The target is an archaeal protein of the proteasome assembly chaperone family: MAVKIVESGKFNLKSPYLVEGFPGIGLVGTIAANFLVEHLNMEFFGYVTSEQFSPISSVHNYTPLHPARMYKSKKHNLVVLFSELIIPMKTIYPLSHEILAWAERRKAKQILSLGGINIKGEQDSVYGIASTSDLGKMLKKKGVKLIREGVTTGVSGVLLAECATKKFPAISLLSEAHADYMDPKGAAMVLDALSEVTNLKINTKELVKQGKEIESNVKKLLEQAKGADEEYKKASTLGPMYG

The starting design is a three-helix minibinder of 67 residues: SYQEILEIQLSFLERLRKYSGLLGIMASLYYEQLRYAIEQGDPEDIEEAARNAITFIRQSLGFLASR

Modelled complex:
């Protein structure tokens, strides 16, 4: 099951940060990565492809793009890879291997995974995992709480474990987030942590504002579809298939 | 029935895809992924697409958090 990163155009960055975000808890990874790309006006330069992916594209400002794609910023020496769709189970290991291979080939300075973790208190903390002890010390200095024991999953989890084995510099930043709905506050928190780690300047106030607007519109949709609410509960109680 | 559950999921996604920006784009992608899997008829692909769709729907609606 081959998974390939395909570049478009000239790659003209030296030792960039590679930030990645995938759908997960609170959609934090995808929301944060998408906001970063838009906020920094980043340039599309690549995509991820596999015959195991659904044959669909999303159209962005008249341009059809792969749902899993890459952007760059020479100004910020930054590459962002994110996906609008959950990565198929069968392709998680191949994609994790391809991302690490790409990062090694392009001599990325560091891999940074963005995601969410279930709220443990009042949604005020960002947690972190590091591939090396030196990166762990850096995260602690930046106010990120290290995870001592736990389980990570998906592309980010496999990738981080492989980086640790090879001693490739990688971290995961995990903001406290609501597991059962999209969480722009969680996305803003993880971007604030990213800003501290990378010295990027990211104003997340607009993201929080956008989140409130989405929440209000979704609430109106739910009110209009009272019968659909009951049907949704029925659908979500199906056993192993759903959850 | 299972088919009724899939139709409910598609109906929710159809409503969500009316929104602009990331929410609408993701809703459209999950809608087409599930519809394509159903048309191809592979049970494993349908199950995965349906699981992905329900995860996204839950995350979009804030449904459980209102409790």
């Amino acid at each position: 099951m081959a998974v390939k990163i395909v570049e478009s155009g000239k790659f003209n960055l030296k030792s960039p940060y590679l930030v990645e975000g995938f759908p997960g808890i609170g959609l934090v990874g995808t929301i944060a990565a998408n906001f970063l790309v838009e906020h920094l006006n980043m340039e599309f330069f690549g995509y991820v492809t596999s015959e195991q992916f659904s044959p669909i594209s999303s159209v962005h400002n008249y341009t059809p793009l792969h749902p899993a794609r890459m952007y760059k910023s020479k100004k910020h020496n930054l590459v962002v890879l994110f996906s609008e769709l959950i990565i198929p189970m069968k392709t998680i290991y191949p994609l994790s291997h391809e991302i690490l291979a790409w990062a090694e080939r392009r001599k990325a300075k560091q891999i940074l995974s963005l995601g969410g973790i279930n709220i443990k208190g009042e949604q005020d903390s960002v947690y972190g995992i590091a591939s090396t002890s030196d990166l762990g010390k850096m995260l602690k200095k930046k106010g990120v709480k290290l995870i001592r024991e736990g389980v990570t999953t998906g592309v980010s989890g496999v990738l981080l474990a492989e980086c640790a084995t090879k001693k490739f510099p990688a971290i995961s930043l995990l903001s406290e987030a609501h597991a059962d709905y999209m969480d722009p506050k969680g996305a803003a928190m993880v971007l604030d942590a990213l800003s501290e780690v990378t010295n990027l300047k990211i104003n997340t106030k607009e993201l929080v504002k956008q989140g409130k607007e989405i929440e209000s519109n979704v609430k109106k949709l739910l009110e209009q579809a009272k019968g659909a609410d009951e049907e949704y509960k029925k659908a979500s109680t199906l056993g192993p298939m759903y959850g | 029935s299972y088919q009724e559950i899939l139709e409910i999921q598609l109906s929710f996604l159809e409503r969500l895809r009316k929104y602009s920006g990331l929410l609408g784009i993701m809703a459209s992608l999950y809608y087409e992924q599930l519809r394509y899997a159903i048309e191809q008829g592979d049970p494993e692909d349908i199950e995965e697409a349906a699981r992905n769709a329900i995860t996204f729907i839950r995350q979009s609606l804030g449904f459980l958090a209102s409790r």

Binder helix 2 lies across a target surface that includes Thr30, Ser54 to His60 and Glu84 to Ile86. Helix 3 reaches the target loops bearing Gly24, Leu27 and Met182, and helices 1 and 3 both meet the target's largely helical C-terminal region. All structures and binding outcomes here are computed predictions, not experimental measurements. Each mutant changes binder residues in the template, the best design so far, and is compared with it.

Phenylalanine in place of Ile25, with isoleucine in place of Arg58, is predicted to be neutral for binding. Phe25 rests against target His60 as isoleucine did, and position 58 only grazes the target before and after. The binder shifts and loses some packing on target Glu231 and Tyr232, at no evident net cost. The starting design remains the template.

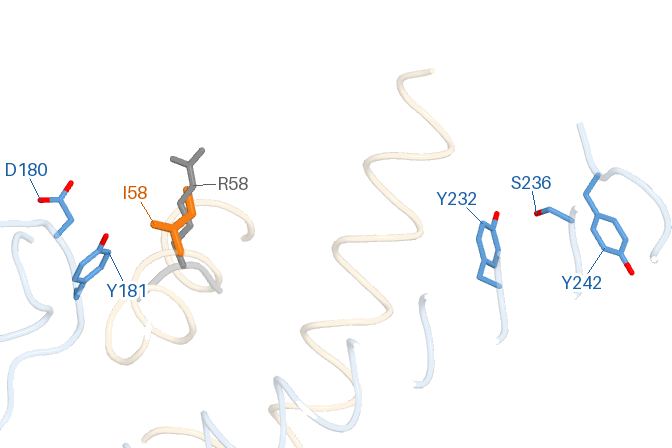
Isoleucine (orange) in place of Arg58 (gray), with target Asp180, Tyr181, Tyr232, Ser236 and Tyr242 in blue. Only one of the repeated predictions is pictured each time, with dashes for its possible hydrogen bonds; the text follows the consensus of the predictions, so the two can differ.

With arginine in place of Leu61, the modelled outcome for engagement of the target is an improvement. This helix 3 position keeps its contact with target Leu222, trades Val218 for Tyr232 and gains a salt bridge to Asp229. Arginine can pack with its long stem while presenting a charged tip, which may suit this partly polar surface. The mutant becomes the template.

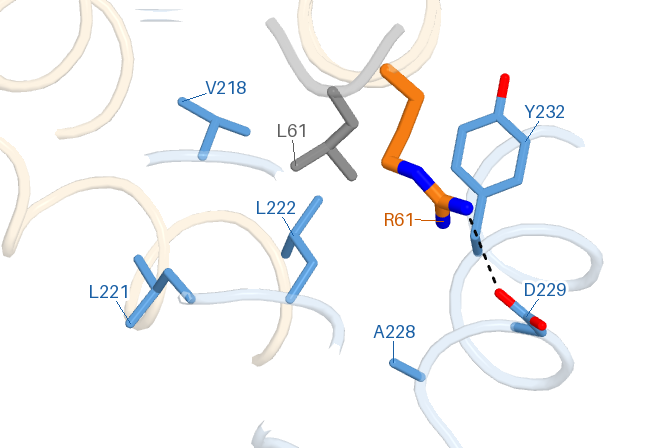
Arginine in place of Leu61, with target Val218, Leu222, Asp229 and Tyr232.

Phenylalanine in place of Arg15, with methionine in place of Ser60, is computed to rank level with the template. Phe15 gives up a salt bridge to target Glu231 and lies against Gln224 and Ala225, while Met60 reaches target Val218. The binder moves and helix 1 loses contacts with target Lys234 and Ala235, so gains and losses may cancel. Neither change is kept.

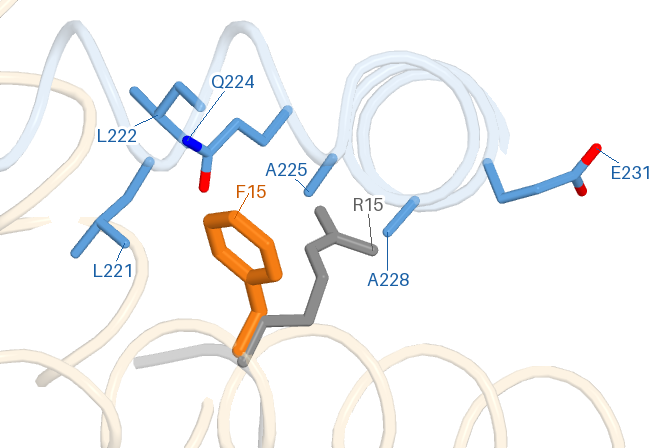
Phenylalanine in place of Arg15, with target Gln224, Ala225 and Glu231.

With asparagine in place of Leu22, the binder's hold is expected to loosen. Leucine, on helix 2, nestles against target Thr30, Ile31 and Asn34, whereas asparagine makes only glancing contacts. A shorter, polar side chain apparently cannot cover this patch, and Leu22 stays.

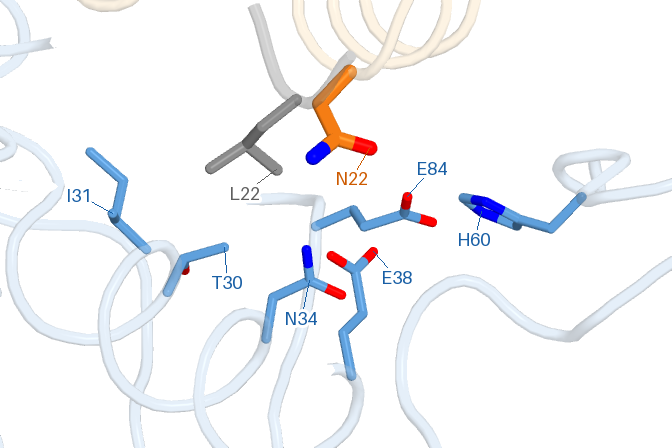
Asparagine in place of Leu22, with target Thr30, Ile31 and Asn34.

With alanine in place of Arg61, predicted affinity stands level with that of the template. Alanine still touches target Tyr232 but loses Leu222 and the salt bridge to Asp229. That bridge therefore seems dispensable, and the earlier gain may owe more to removing leucine or to the Tyr232 contact that both replacements share. Arg61 is retained.

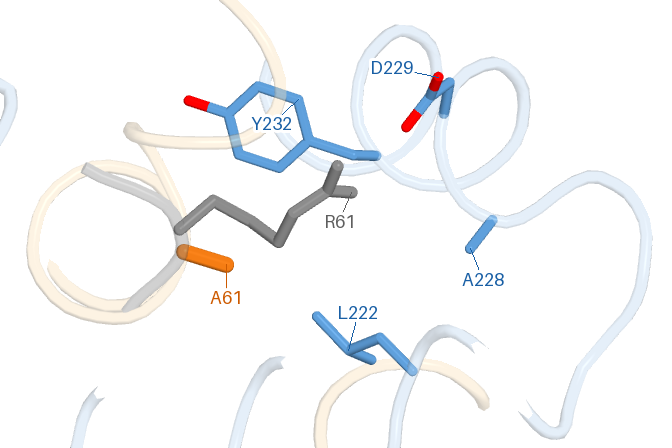
Alanine in place of Arg61, with target Leu222, Asp229 and Tyr232.

Methionine in place of Gln9, with histidine in place of Arg67, is predicted to hurt binding. Gln9 lies against target Ala235, and the terminal Arg67 forms a salt bridge to target Asp183 and a hydrogen bond to the Glu176 backbone. Neither replacement keeps a consistent contact, and the binder shifts. Either loss could be responsible, and both changes are dropped.

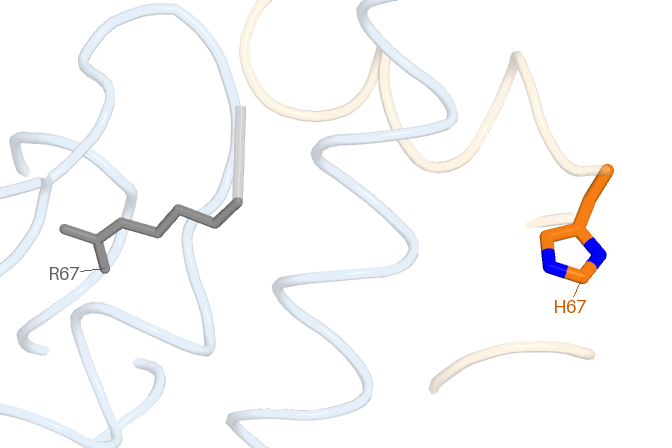
Histidine in place of Arg67, with the earlier binder overlaid on the new pose and no target residue near enough to draw.

For arginine in place of Tyr19 and alanine in place of Gly62, the computed outcome is essentially unchanged engagement. Loop position 19 loses its contact with target Asn217, while Ala62 only brushes the target helix from Ile214 to Leu221. Both changes may matter little, or they may offset each other. The template stands.

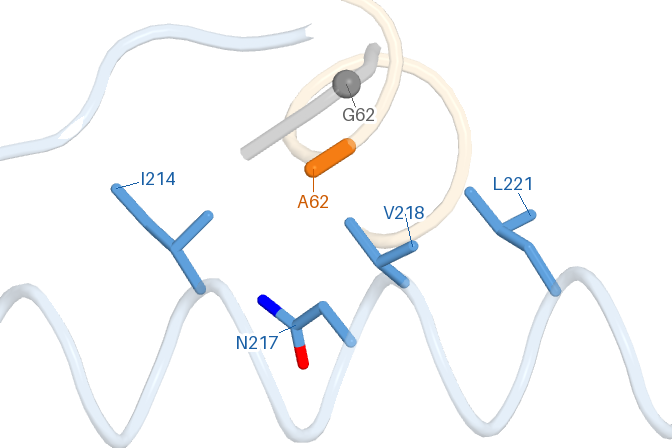
Alanine in place of Gly62, with the earlier binder overlaid on the new pose beside target Ile214, Asn217, Val218 and Leu221.

Methionine in place of Tyr30, with isoleucine in place of Phe63, ranks below the template in the predictions. Met30 still touches target Ile86 but loses Leu85 and, lacking a hydroxyl, the hydrogen bond to the Ile86 backbone. The bond from binder Gln33 to target Ser54 also disappears. Ile63 keeps phenylalanine's partners and adds target Pro184 and Val218, so position 30 is the likelier cause, though it is not isolated. Neither change is kept.

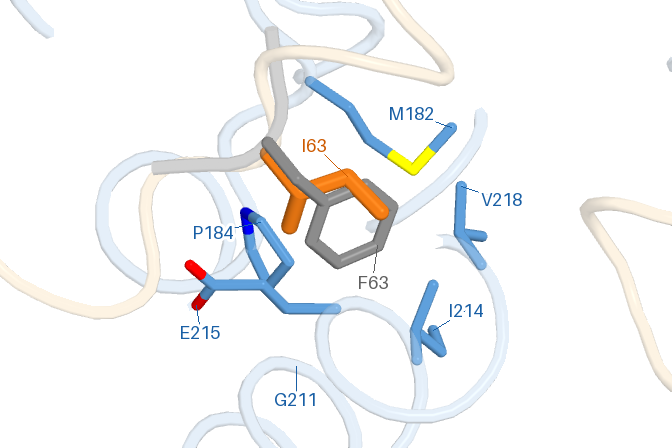
Isoleucine in place of Phe63, with target Met182, Pro184, Ile214, Glu215 and Val218.

With threonine in place of Ile25 and alanine in place of Ile54, the binder's hold is expected to tighten. Thr25 largely withdraws from target His60, and Ala54 keeps target Ser236 but loses Leu238. Elsewhere, binder Leu23, Phe56 and Ile57 gain contacts with target Ile214, Met182 and Ser236, respectively. Smaller side chains may let the helices settle better, although neither change can be credited alone. Both enter the template.

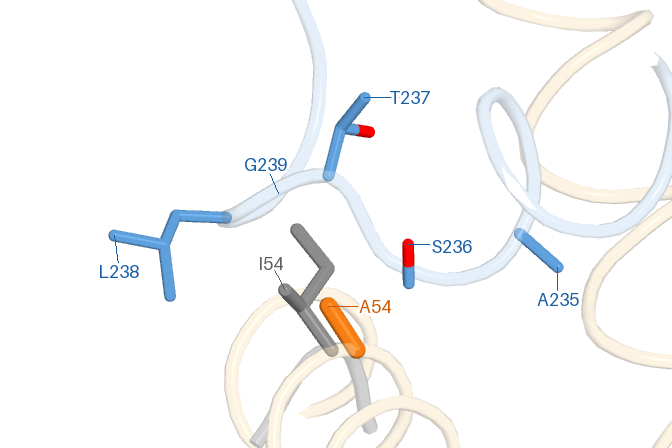
Alanine in place of Ile54, with target Ala235 to Gly239.

With lysine in place of Tyr2 and histidine in place of Phe12, modelled affinity is about that of the template. Tyr2 has little contact to lose, but Phe12 sits against target Leu221, Glu231, Tyr232 and Ala235, a patch that histidine only skims. The binder also shifts, and the contacts do not explain why these losses are tolerated. The template is unchanged.

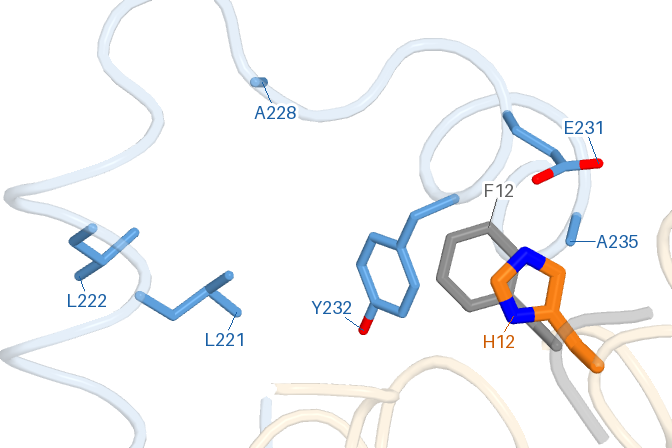
Histidine in place of Phe12, with target Leu221, Glu231, Tyr232 and Ala235.

Phenylalanine in place of Glu47, with glutamate in place of Arg58, is predicted to hurt binding severely. Position 47 has no stable contact in either form. In this template, however, Arg58 forms a salt bridge to target Asp180 and a hydrogen bond to the Ser236 backbone. Glutamate loses both and brings a negative charge near Asp180. Charge reversal plausibly contributes, since uncharged isoleucine was tolerated when Arg58 was scarcely engaged. The pair is discarded.

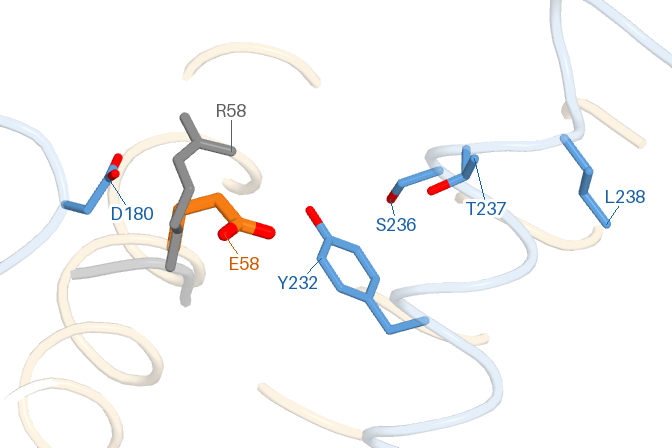
Glutamate in place of Arg58, with target Asp180, Tyr232 and Ser236.

For tryptophan in place of Gln9 and tyrosine in place of Glu48, the computed outcome is a large loss of engagement. In the template, Gln9 touches target Ala235 and Glu48 grazes target Pro88 and Met89. The mutant cannot be placed reliably on the target, so its contacts cannot show which bulky aromatic is at fault. Neither is kept.

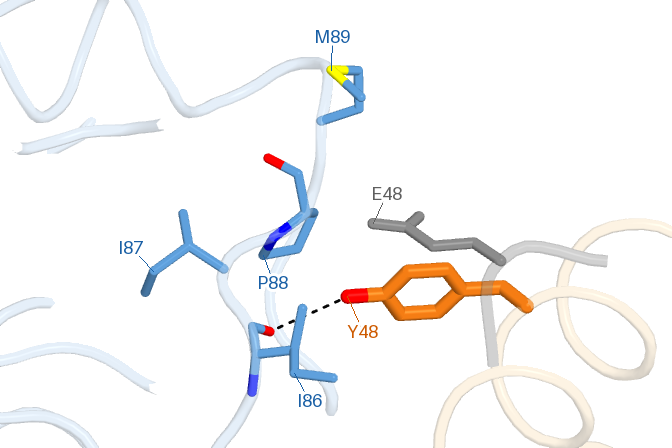
Tyrosine in place of Glu48, with target Ile86 to Met89.

Arginine in place of Asn52, with tyrosine in place of Phe63, is predicted to rank far below the template. Arg52 keeps target Ile86 and adds Pro88. Phe63 fits among target Met182, Pro184, Gly211, Ile214 and Glu215, and tyrosine loses nearly all of that packing. Its hydroxyl may be hard to accommodate in this largely nonpolar niche, though Arg52 could share the blame. The template stands.

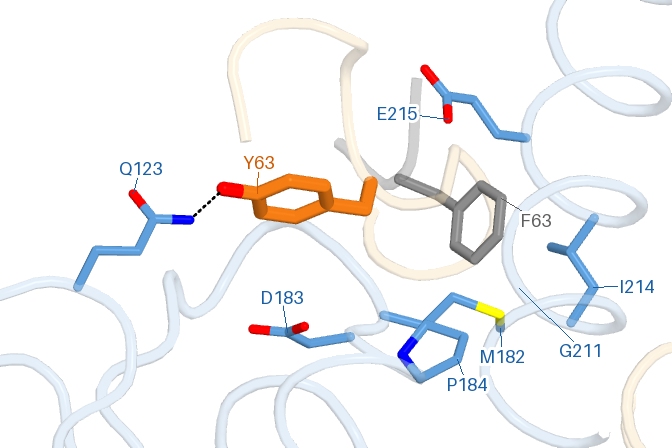
Tyrosine in place of Phe63, with target Met182, Pro184, Gly211, Ile214 and Glu215.

With isoleucine in place of Tyr30 and arginine in place of Phe63, the modelled hold loosens. Ile30 loses target Leu85 and the hydrogen bond to the Ile86 backbone, while the charged Arg63 leaves phenylalanine's niche for target Tyr181. Either could account for the decline, and neither is carried forward.

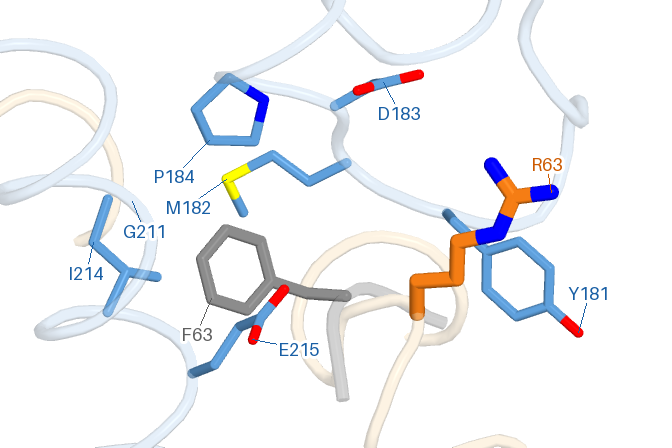
Arginine in place of Phe63, with target Tyr181, Met182, Pro184 and Ile214.

With glycine in place of Gln33, predicted affinity stands far below that of the template. Glutamine hydrogen-bonds to target Ser54 and leans on Ile56, both of which glycine hardly reaches. Glycine may also destabilize helix 2, so the cost could reflect both lost contacts and added flexibility. Gln33 stays.

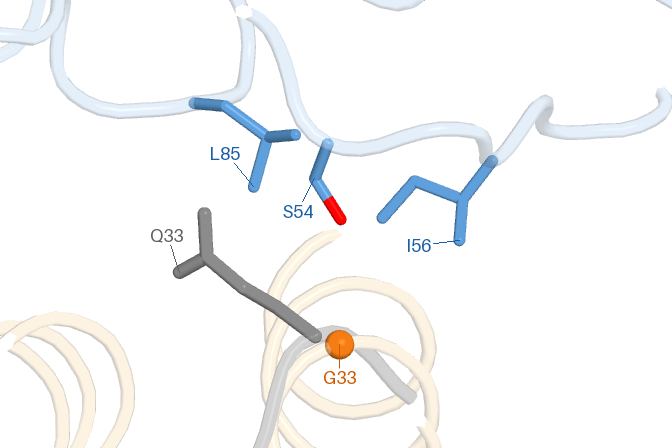
Glycine in place of Gln33, with target Ser54, Ile56 and Leu85.

Phenylalanine in place of Leu22 is computed to hurt binding. The ring keeps target Thr30 and Ile31 but exchanges Asn34 for Leu27, and neighboring binder Leu23 loses target Met182. Taken with the asparagine result, this suggests that shape matters here as well as hydrophobicity. Leucine is retained.

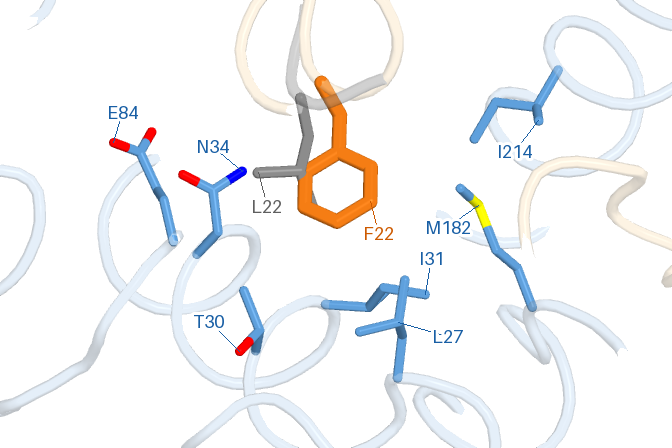
Phenylalanine in place of Leu22, with target Leu27, Thr30, Ile31 and Asn34.

For asparagine in place of Leu22 and methionine in place of Leu29, the predicted outcome is a large loss of engagement. Asn22 again abandons target Thr30 and Ile31. Met29 preserves leucine's contacts with target Ser58, Pro67, Glu84 and Leu85 and adds Ile56, but the binder shifts. Asn22 probably contributes, though its solo test used a different template, so methionine's share is uncertain. Both changes are dropped.

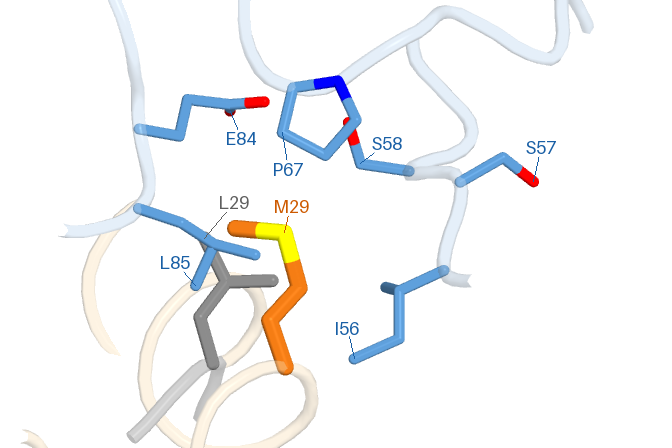
Methionine in place of Leu29, with target Ile56, Ser58, Pro67, Glu84 and Leu85.

Arginine in place of Thr25, with alanine in place of Gly62, is computed to rank above the template. Where threonine makes little contact, Arg25 lies along target His60, hydrogen-bonds to Asn34 and forms a salt bridge to Glu84, despite the like charge of nearby target Arg69. Ala62 again only brushes the target, while binder Leu64 and Ala65 gain contacts with target Tyr232 and Leu221. Arginine's polar contacts are a plausible explanation, but neither change is tested alone. Both are kept.

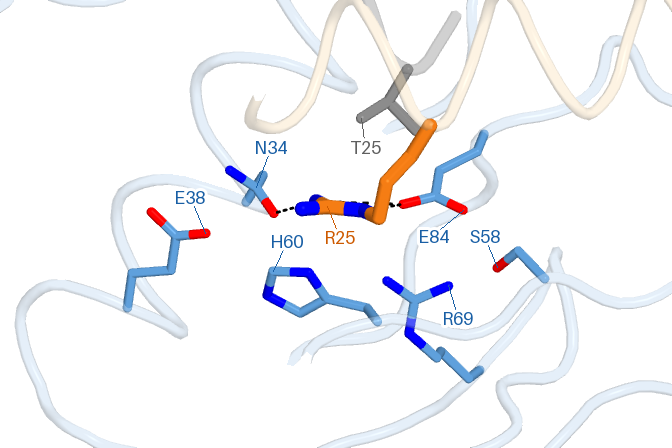
Arginine in place of Thr25, with target Asn34, His60, Arg69 and Glu84.

The best design of the series carries Arg25, Ala54, Arg61 and Ala62, has a confidently modelled interface, and ranks far above the starting design in predicted binding: SYQEILEIQLSFLERLRKYSGLLGRMASLYYEQLRYAIEQGDPEDIEEAARNAATFIRQSRAFLASR

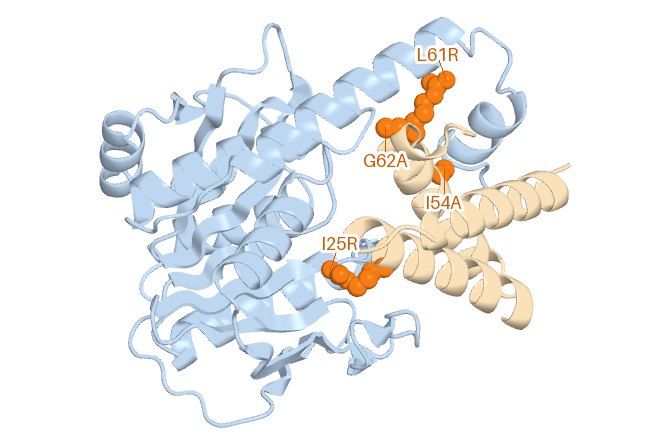
The final complex, with the target in pale blue, the binder in pale orange and the side chains that differ from the start as orange spheres.

For this target, the predictions favor a binder anchored through helices 2 and 3. The clearest evidence, from single changes, supports leucine at 22 against target Thr30 and Ile31, and glutamine at 33 for the bond to target Ser54. Paired changes suggest tyrosine at 30 to reach the target Ile86 backbone, phenylalanine at 63 against target Met182 and Ile214, and arginines at 25 and 58 near target Glu84 and Asp180. Alanines at 54 and 62 accompany predicted gains, and position 61 does about as well with alanine as with arginine. Binder Leu29 packs broadly around target Ser58 and Leu85, and Gln59 bonds to the target backbone at Gly24, though neither is tested on its own. Positions 2, 12, 15 and 19 appear more forgiving.

The predictions disfavor asparagine or phenylalanine at binder position 22, glycine at 33 and leucine at 61. With less certainty, because the changes come in pairs, they also argue against a negative charge at 58, a hydroxyl or charge at 63, a side chain at 30 that cannot donate a hydrogen bond, and large hydrophobic replacements for Gln9.